Scientist: What is the target, and where does the binder sit?

Colleague: It is a coiled-coil protein from Legionella, or possibly one domain of it. The binder, a nanobody, sits against two helical stretches and the loop between them. Every structure and binding outcome here is a computer prediction, not a measurement.

Scientist: The target sequence is MPEGLFKCAYDDNPESYIQEIRSDLLVLNENTNANSVQFLASRIARKINVLVCLCQLHEKKIPQSYTASLTIQTLATRQQWLQQLEHKIHSLEEQKQSLARRLTECLKRSPRDDQAILILQKDLGELEKQITLAKETEKKMTS

The starting nanobody is EVQLVESGGGLVQAGGSLRLSCVASGITISNDLMAWYRQPPGNERDWVATIFLSLLLYADSVKGRFTVSRDNAKNTLYLQMNSLEPEDTATYYCWDGANDIWGQGTLVTVSS

Predicted structure:
Amino acid sequence: MPEGLFKCAYDDNPESYIQEIRSDLLVLNENTNANSVQFLASRIARKINVLVCLCQLHEKKIPQSYTASLTIQTLATRQQWLQQLEHKIHSLEEQKQSLARRLTECLKRSPRDDQAILILQKDLGELEKQITLAKETEKKMTS
Amino acid sequence: EVQLVESGGGLVQAGGSLRLSCVASGITISNDLMAWYRQPPGNERDWVATIFLSLLLYADSVKGRFTVSRDNAKNTLYLQMNSLEPEDTATYYCWDGANDIWGQGTLVTVSS
């Protein structure tokens, strides 16, 4: 077997791998979790390699343009998800700045609005967690 | 006993710098919203700066001149004051927003 192909067993059916790849692409396009996007994109790439191997074992021709198209669709979907994640990080940062401005106004008041400050502290803490998680996910997708 | 103790105030010429310290004892301030306030002679206490999580917030009158920071190992809040002006003359107070505790204040006088 040429280097770059994964192991495949003669008993495996090329058509079932085509269906699995299509199913995985549908899930990838609908997924809202960036960690799952990275996992699914990698899984699809591996299944495309197995499909090529199976077609060679079963003496079936598969057009190289077809496997290239599946790869391009997978990469384009991953890039679309990366762009959505970057937009979400920007939106969360804007929300954090808005809450920081409100906190500033509460701190400037006399008398000080202690209840509002407590609510803003809680909300800022939650935003900080969300931003940290999203940035960690972005790093994983780009490494 | 829980207390905040400010230090580092004094007399300084306009354009000079001072660093104020606020040492906490009886509590740990590392995750608290902490602030500096100041009370100019004959006036109300005004908010100056706050540190909370990754946020550093400043009153417009001190932006670019003052820096708030915290050393968690020393349980200490700092206010670095640069390019001081006579209008900065005040008693400076440290405040722990989580526990609603004030220090006794440290006087800063900026002369022309």

Numbering runs sequentially along each chain, with no antibody scheme. Each step mutates the reference, meaning the best design so far. What does S54P do, in the binder's CDR2?

Colleague: S54 hydrogen-bonds to target K96 and E128. With proline, the modelled interaction gets much weaker, and no reliable pose emerges. Proline has no hydroxyl for those bonds and may distort the loop.

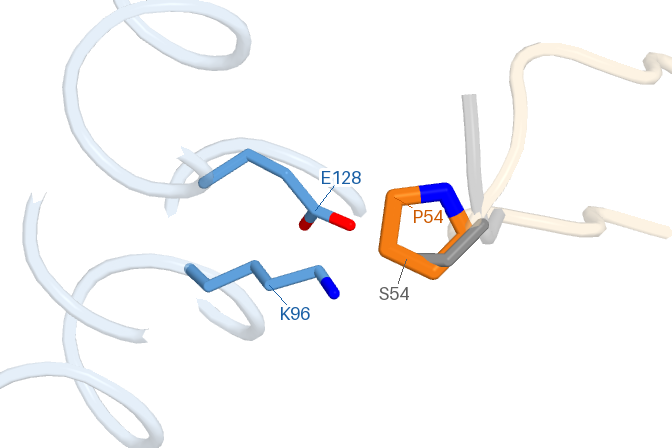
S54P overlaid on the earlier pose near target K96 and E128, with the old side chain gray, the new one orange and target residues blue. Each close-up shows one of several predicted models, with close polar atoms joined by dashes; some don't hold up in repeat predictions, and the text doesn't count them.

Scientist: And L53G, next door?

Colleague: L53 rests against target E128. The modelled interaction weakens, leaving the placement uncertain. Glycine removes the packing side chain and probably loosens CDR2.

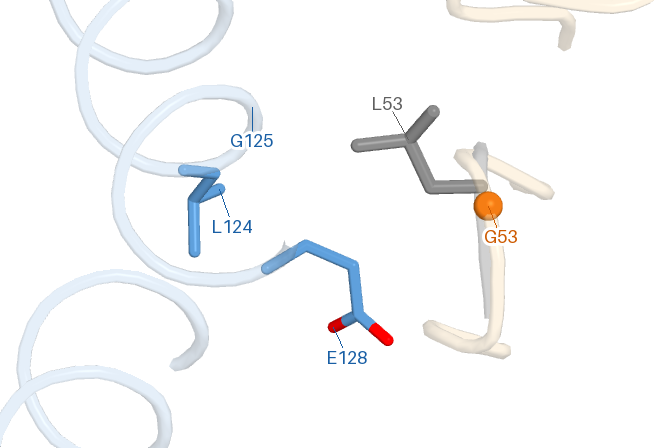
L53G with target L124, G125 and E128.

Scientist: What about D32N in CDR1?

Colleague: D32 has no consistent contact with the target. The modelled interaction gets stronger, so this becomes the reference. N32 makes no steady contact either, though binder L53 now reaches target L124. The benefit may be indirect, through lost negative charge or a shifted loop.

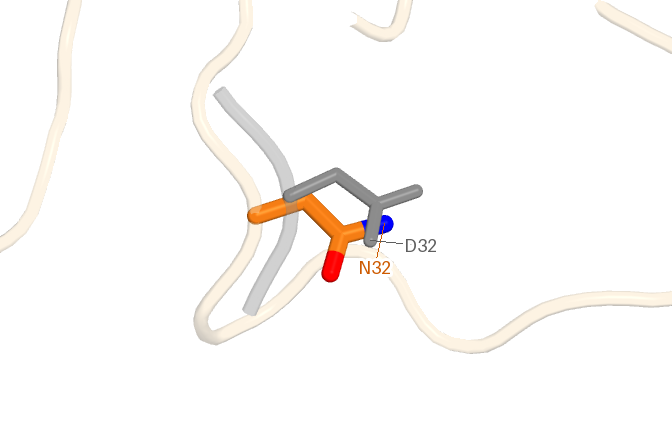
D32N, with no target residue close enough to draw.

Scientist: How does D100N fare in CDR3?

Colleague: D100 forms a salt bridge with target R112 but lies near the target's negative D114. The swap strengthens the modelled interaction and is carried forward. N100 hydrogen-bonds to R112, so the neutral amide probably keeps a useful contact while relieving repulsion.

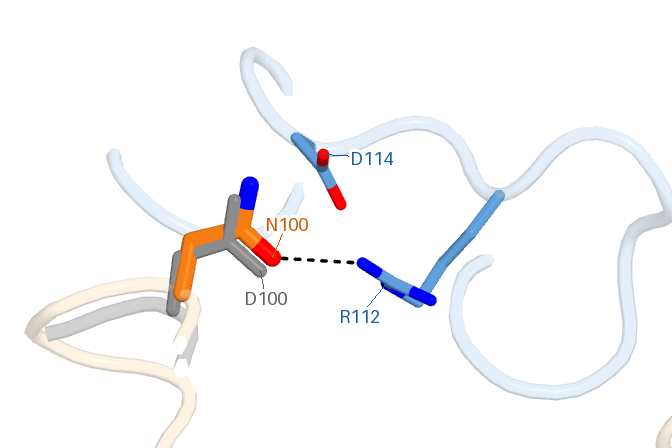
D100N with target R112 and D114.

Scientist: What happens with T50K/S54G/G97R?

Colleague: In CDR2, T50 lies against target L107 and S54 bonds to K96 and E128. G97 in CDR3 grazes target L118 and Q121. The modelled interaction becomes far weaker, with no dependable pose. Charge beside a leucine, lost hydrogen bonds or arginine's bulk could each contribute.

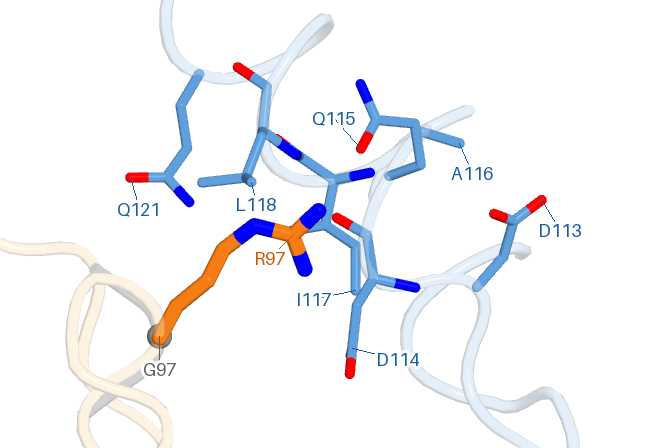
G97R overlaid on the earlier pose, with target D114, I117, L118 and Q121 among the residues drawn.

Scientist: And T50D alone?

Colleague: This replaces the threonine against target L107. The result is a much weaker modelled interaction and no settled pose. Burying a charge against leucine is probably costly, which would also fit the lysine variant.

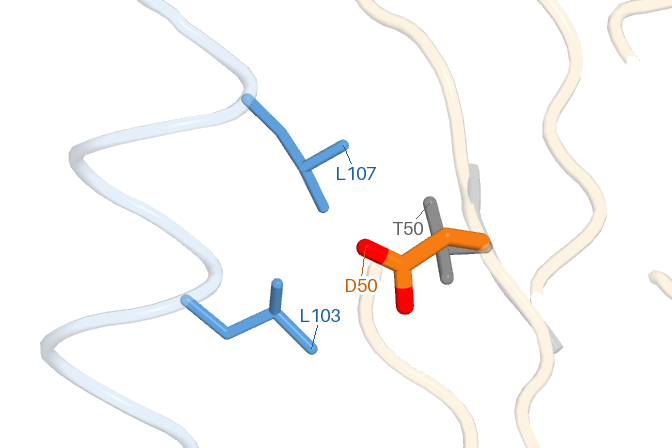
T50D overlaid on the earlier pose, with target L103 and L107.

Scientist: What does A98N do in CDR3?

Colleague: A98 only brushes target Q121. The modelled interaction is essentially unchanged, and the reference stays. N98 gains a hydrogen bond to Q121 while binder L53 loses target L124, so the effects may cancel.

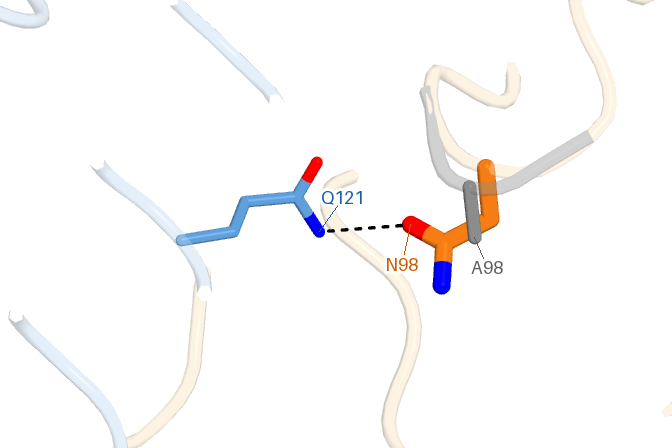
A98N with target Q121.

Scientist: What about S30K/G97P/A98N?

Colleague: S30 in CDR1 has no steady target contact, G97 skims target L118 and Q121, and A98 skims Q121. Together they make the modelled interaction stronger, and all three enter the reference. P97 packs against target I117 and N98 bonds to Q121, while K30 makes no steady contact.

Elsewhere, the backbone of binder L33 bonds to target Q121, binder Y37 meets target R112, and binder F52 meets target G125. Binder L53 and L55 lose target L124 and K96, respectively. Proline may brace CDR3, but no single mutation can take the credit.

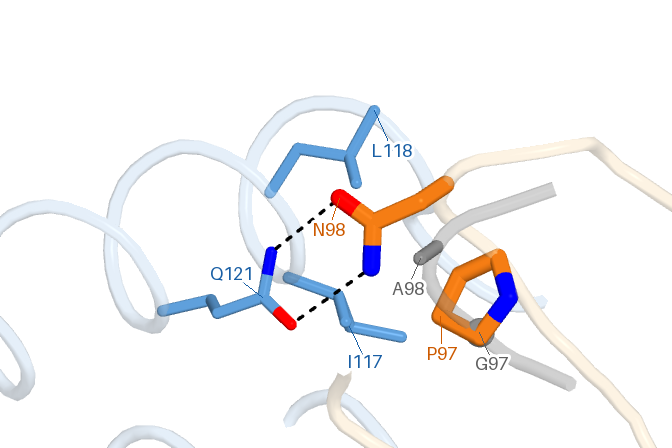
G97P and A98N with target I117, L118 and Q121.

Scientist: How does F52D do in CDR2?

Colleague: F52 covers target Q121, L124 and G125. The modelled interaction weakens sharply, and no trustworthy pose remains. A small charged group probably cannot replace a ring on this largely nonpolar patch.

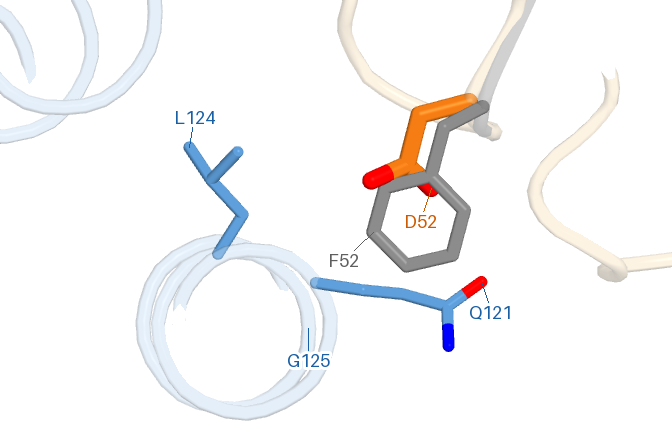
F52D overlaid on the earlier pose, with target Q121, L124 and G125.

Scientist: And W95R in CDR3?

Colleague: W95 lies against target R112, D114 and I117. Arginine gives a weaker modelled interaction. It does form a salt bridge with target D114 and a hydrogen bond to S110, and binder N98 reaches target L118. However, binder L33 loses its backbone bond to target Q121, binder Y37 leaves target R112, and binder E44 loses its bond to target S110. The new contacts apparently cannot replace tryptophan's broad packing surface.

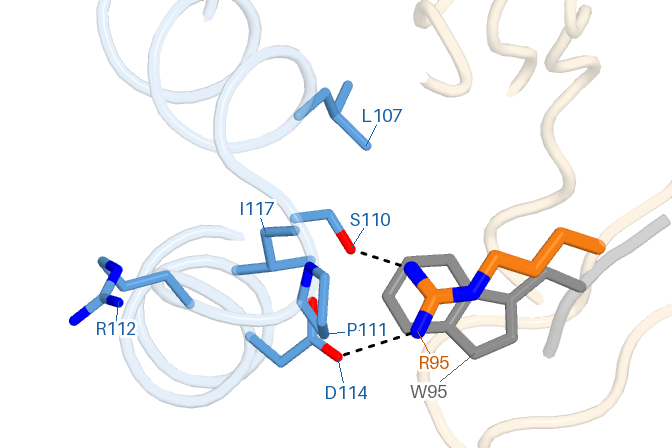
W95R with target L107, S110, P111, R112, D114 and I117.

Scientist: What does F52S do?

Colleague: It removes the ring over target Q121, L124 and G125, and the modelled interaction gets weaker. S52 only grazes Q121 and L124. Binder L53 regains target L124, but binder P97 loses target I117. Serine costs less than aspartate did, suggesting that lost bulk hurts and charge adds to the penalty.

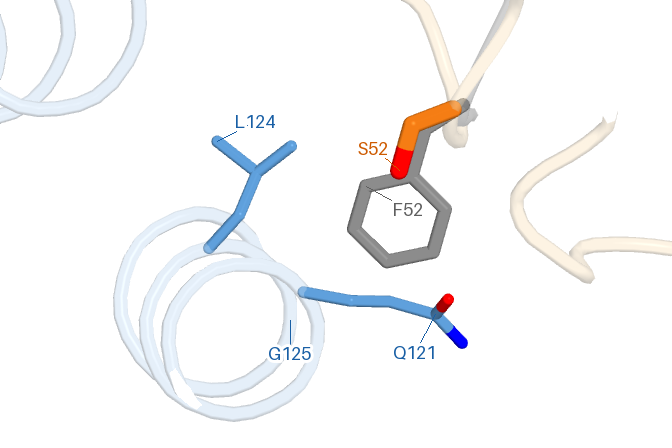
F52S with target Q121, L124 and G125.

Scientist: What about L33I/S54Y/N100D?

Colleague: L33 in CDR1 packs against target L103 and Q121, and its backbone bonds to Q121. S54 bonds to target K96 and E128, while N100 now just brushes target D114. The modelled interaction is far weaker, with no reliable pose. The return to aspartate undoes an earlier gain, but isoleucine's branching or tyrosine's size could also matter.

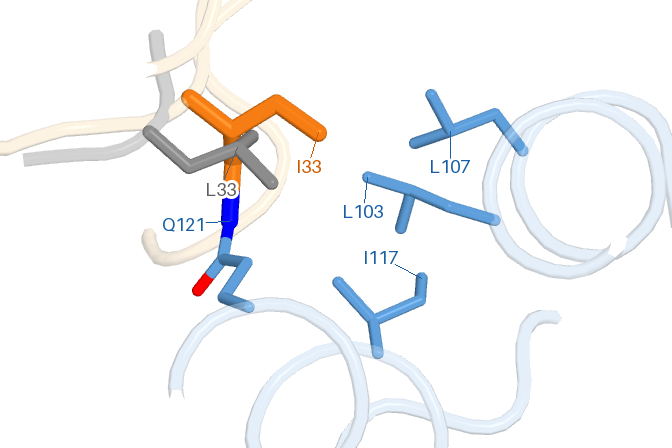
L33I with target L103, L107, I117 and Q121.

Scientist: And N31T/L33P/L53V?

Colleague: N31 in CDR1 lightly touches target Q121, L33 spans target L103 and Q121, and L53 meets target E128. This set greatly weakens the modelled interaction and leaves the pose unresolved. Proline lacks a backbone NH and could disrupt the bond to Q121, though its effect isn't isolated.

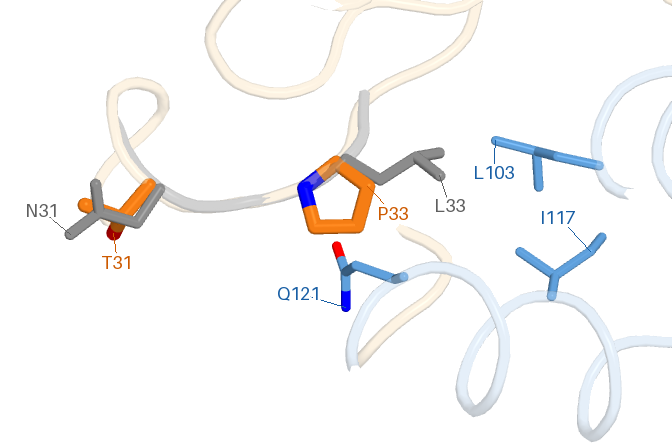
L33P and N31T overlaid on the earlier pose, with target L103, I117 and Q121.

Scientist: How does L33S fare alone?

Colleague: It replaces the leucine spanning target L103 and Q121. A much weaker modelled interaction follows, without a credible pose. Serine is probably too small and polar for that space.

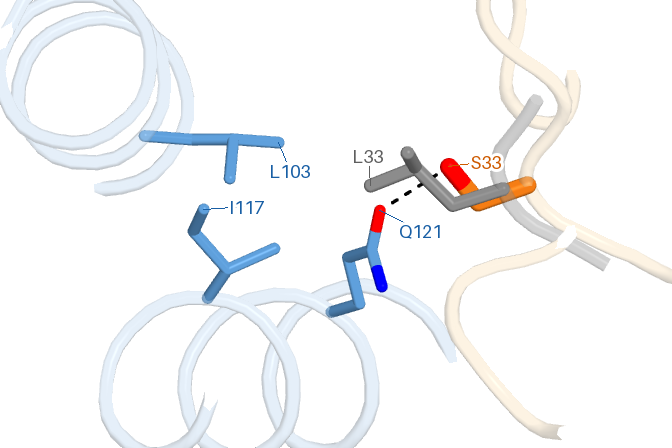
L33S with target L103, I117 and Q121.

Scientist: And L33N?

Colleague: The same leucine contacts with target L103 and Q121 are at stake. Again the modelled interaction gets far weaker, with no dependable placement. Asparagine is closer to leucine in shape, so nonpolar character seems to matter beyond size.

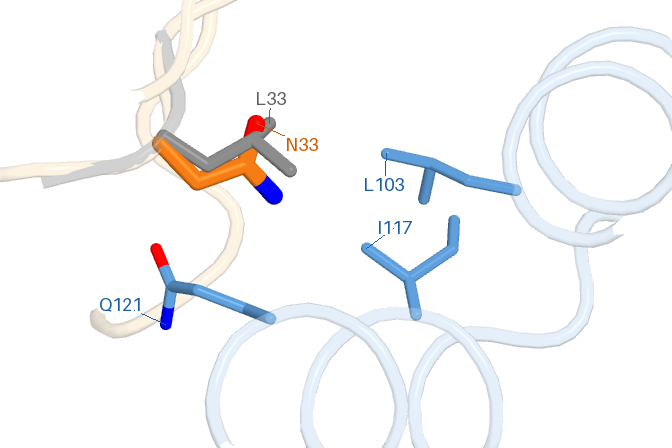
L33N overlaid on the earlier pose, with target L103, I117 and Q121.

Scientist: What does P97H do?

Colleague: P97 sits against target I117. With histidine, the modelled interaction weakens. H97 touches target D114 and I117, and binder D60 gains a salt bridge with target K108. But binder L33 loses its backbone bond to target Q121, and binder Y37 loses both target R112 and its bond to the L107 backbone. The larger, more flexible residue may shift how the nanobody sits.

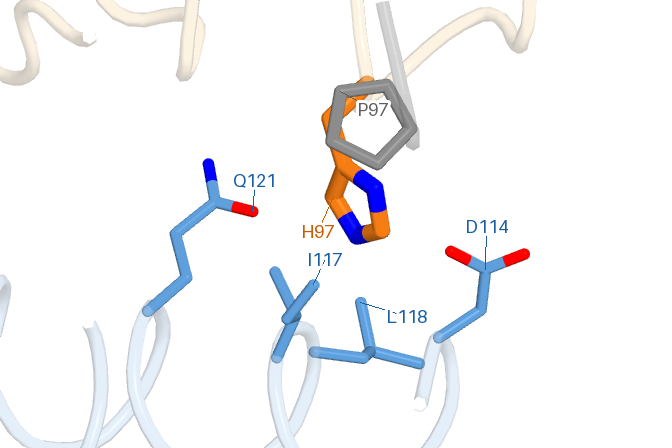
P97H with target D114, I117, L118 and Q121.

Scientist: Which design comes out best?

Colleague: The one carrying S30K/D32N/G97P/A98N/D100N. Its modelled interaction is much stronger than the starting design's, and its interface is predicted with confidence.

Its sequence is EVQLVESGGGLVQAGGSLRLSCVASGITIKNNLMAWYRQPPGNERDWVATIFLSLLLYADSVKGRFTVSRDNAKNTLYLQMNSLEPEDTATYYCWDPNNNIWGQGTLVTVSS

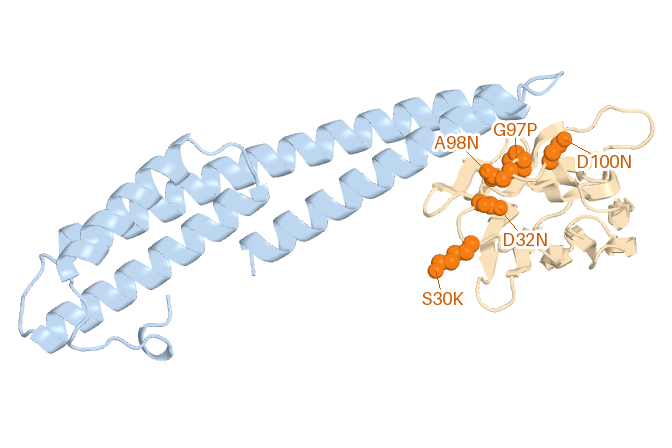
The whole final complex, with the target pale blue, the binder pale orange and side chains that differ from the start as orange spheres.

Scientist: So what does this target want from a binder?

Colleague: The predictions favor large nonpolar side chains at the core: binder L33 against target L103 and Q121, F52 over target Q121, L124 and G125, and W95 against target R112, D114 and I117. Uncharged binder T50 suits target L107, and L53 supplies packing against target E128. Framework Y37 and W47 also contact target L107, though neither is varied.

Around that core, they favor neutral asparagines at binder positions 32 and 100, and proline over histidine at 97. Binder S54 is worth keeping for its bonds to target K96 and E128, although only proline is tried there alone.

They disfavor charge at binder positions 50, 52 and 95, small or polar replacements at 33 and 52, glycine at 53 and proline at 54. A new hydrogen bond or salt bridge brings no predicted gain here when it costs established packing.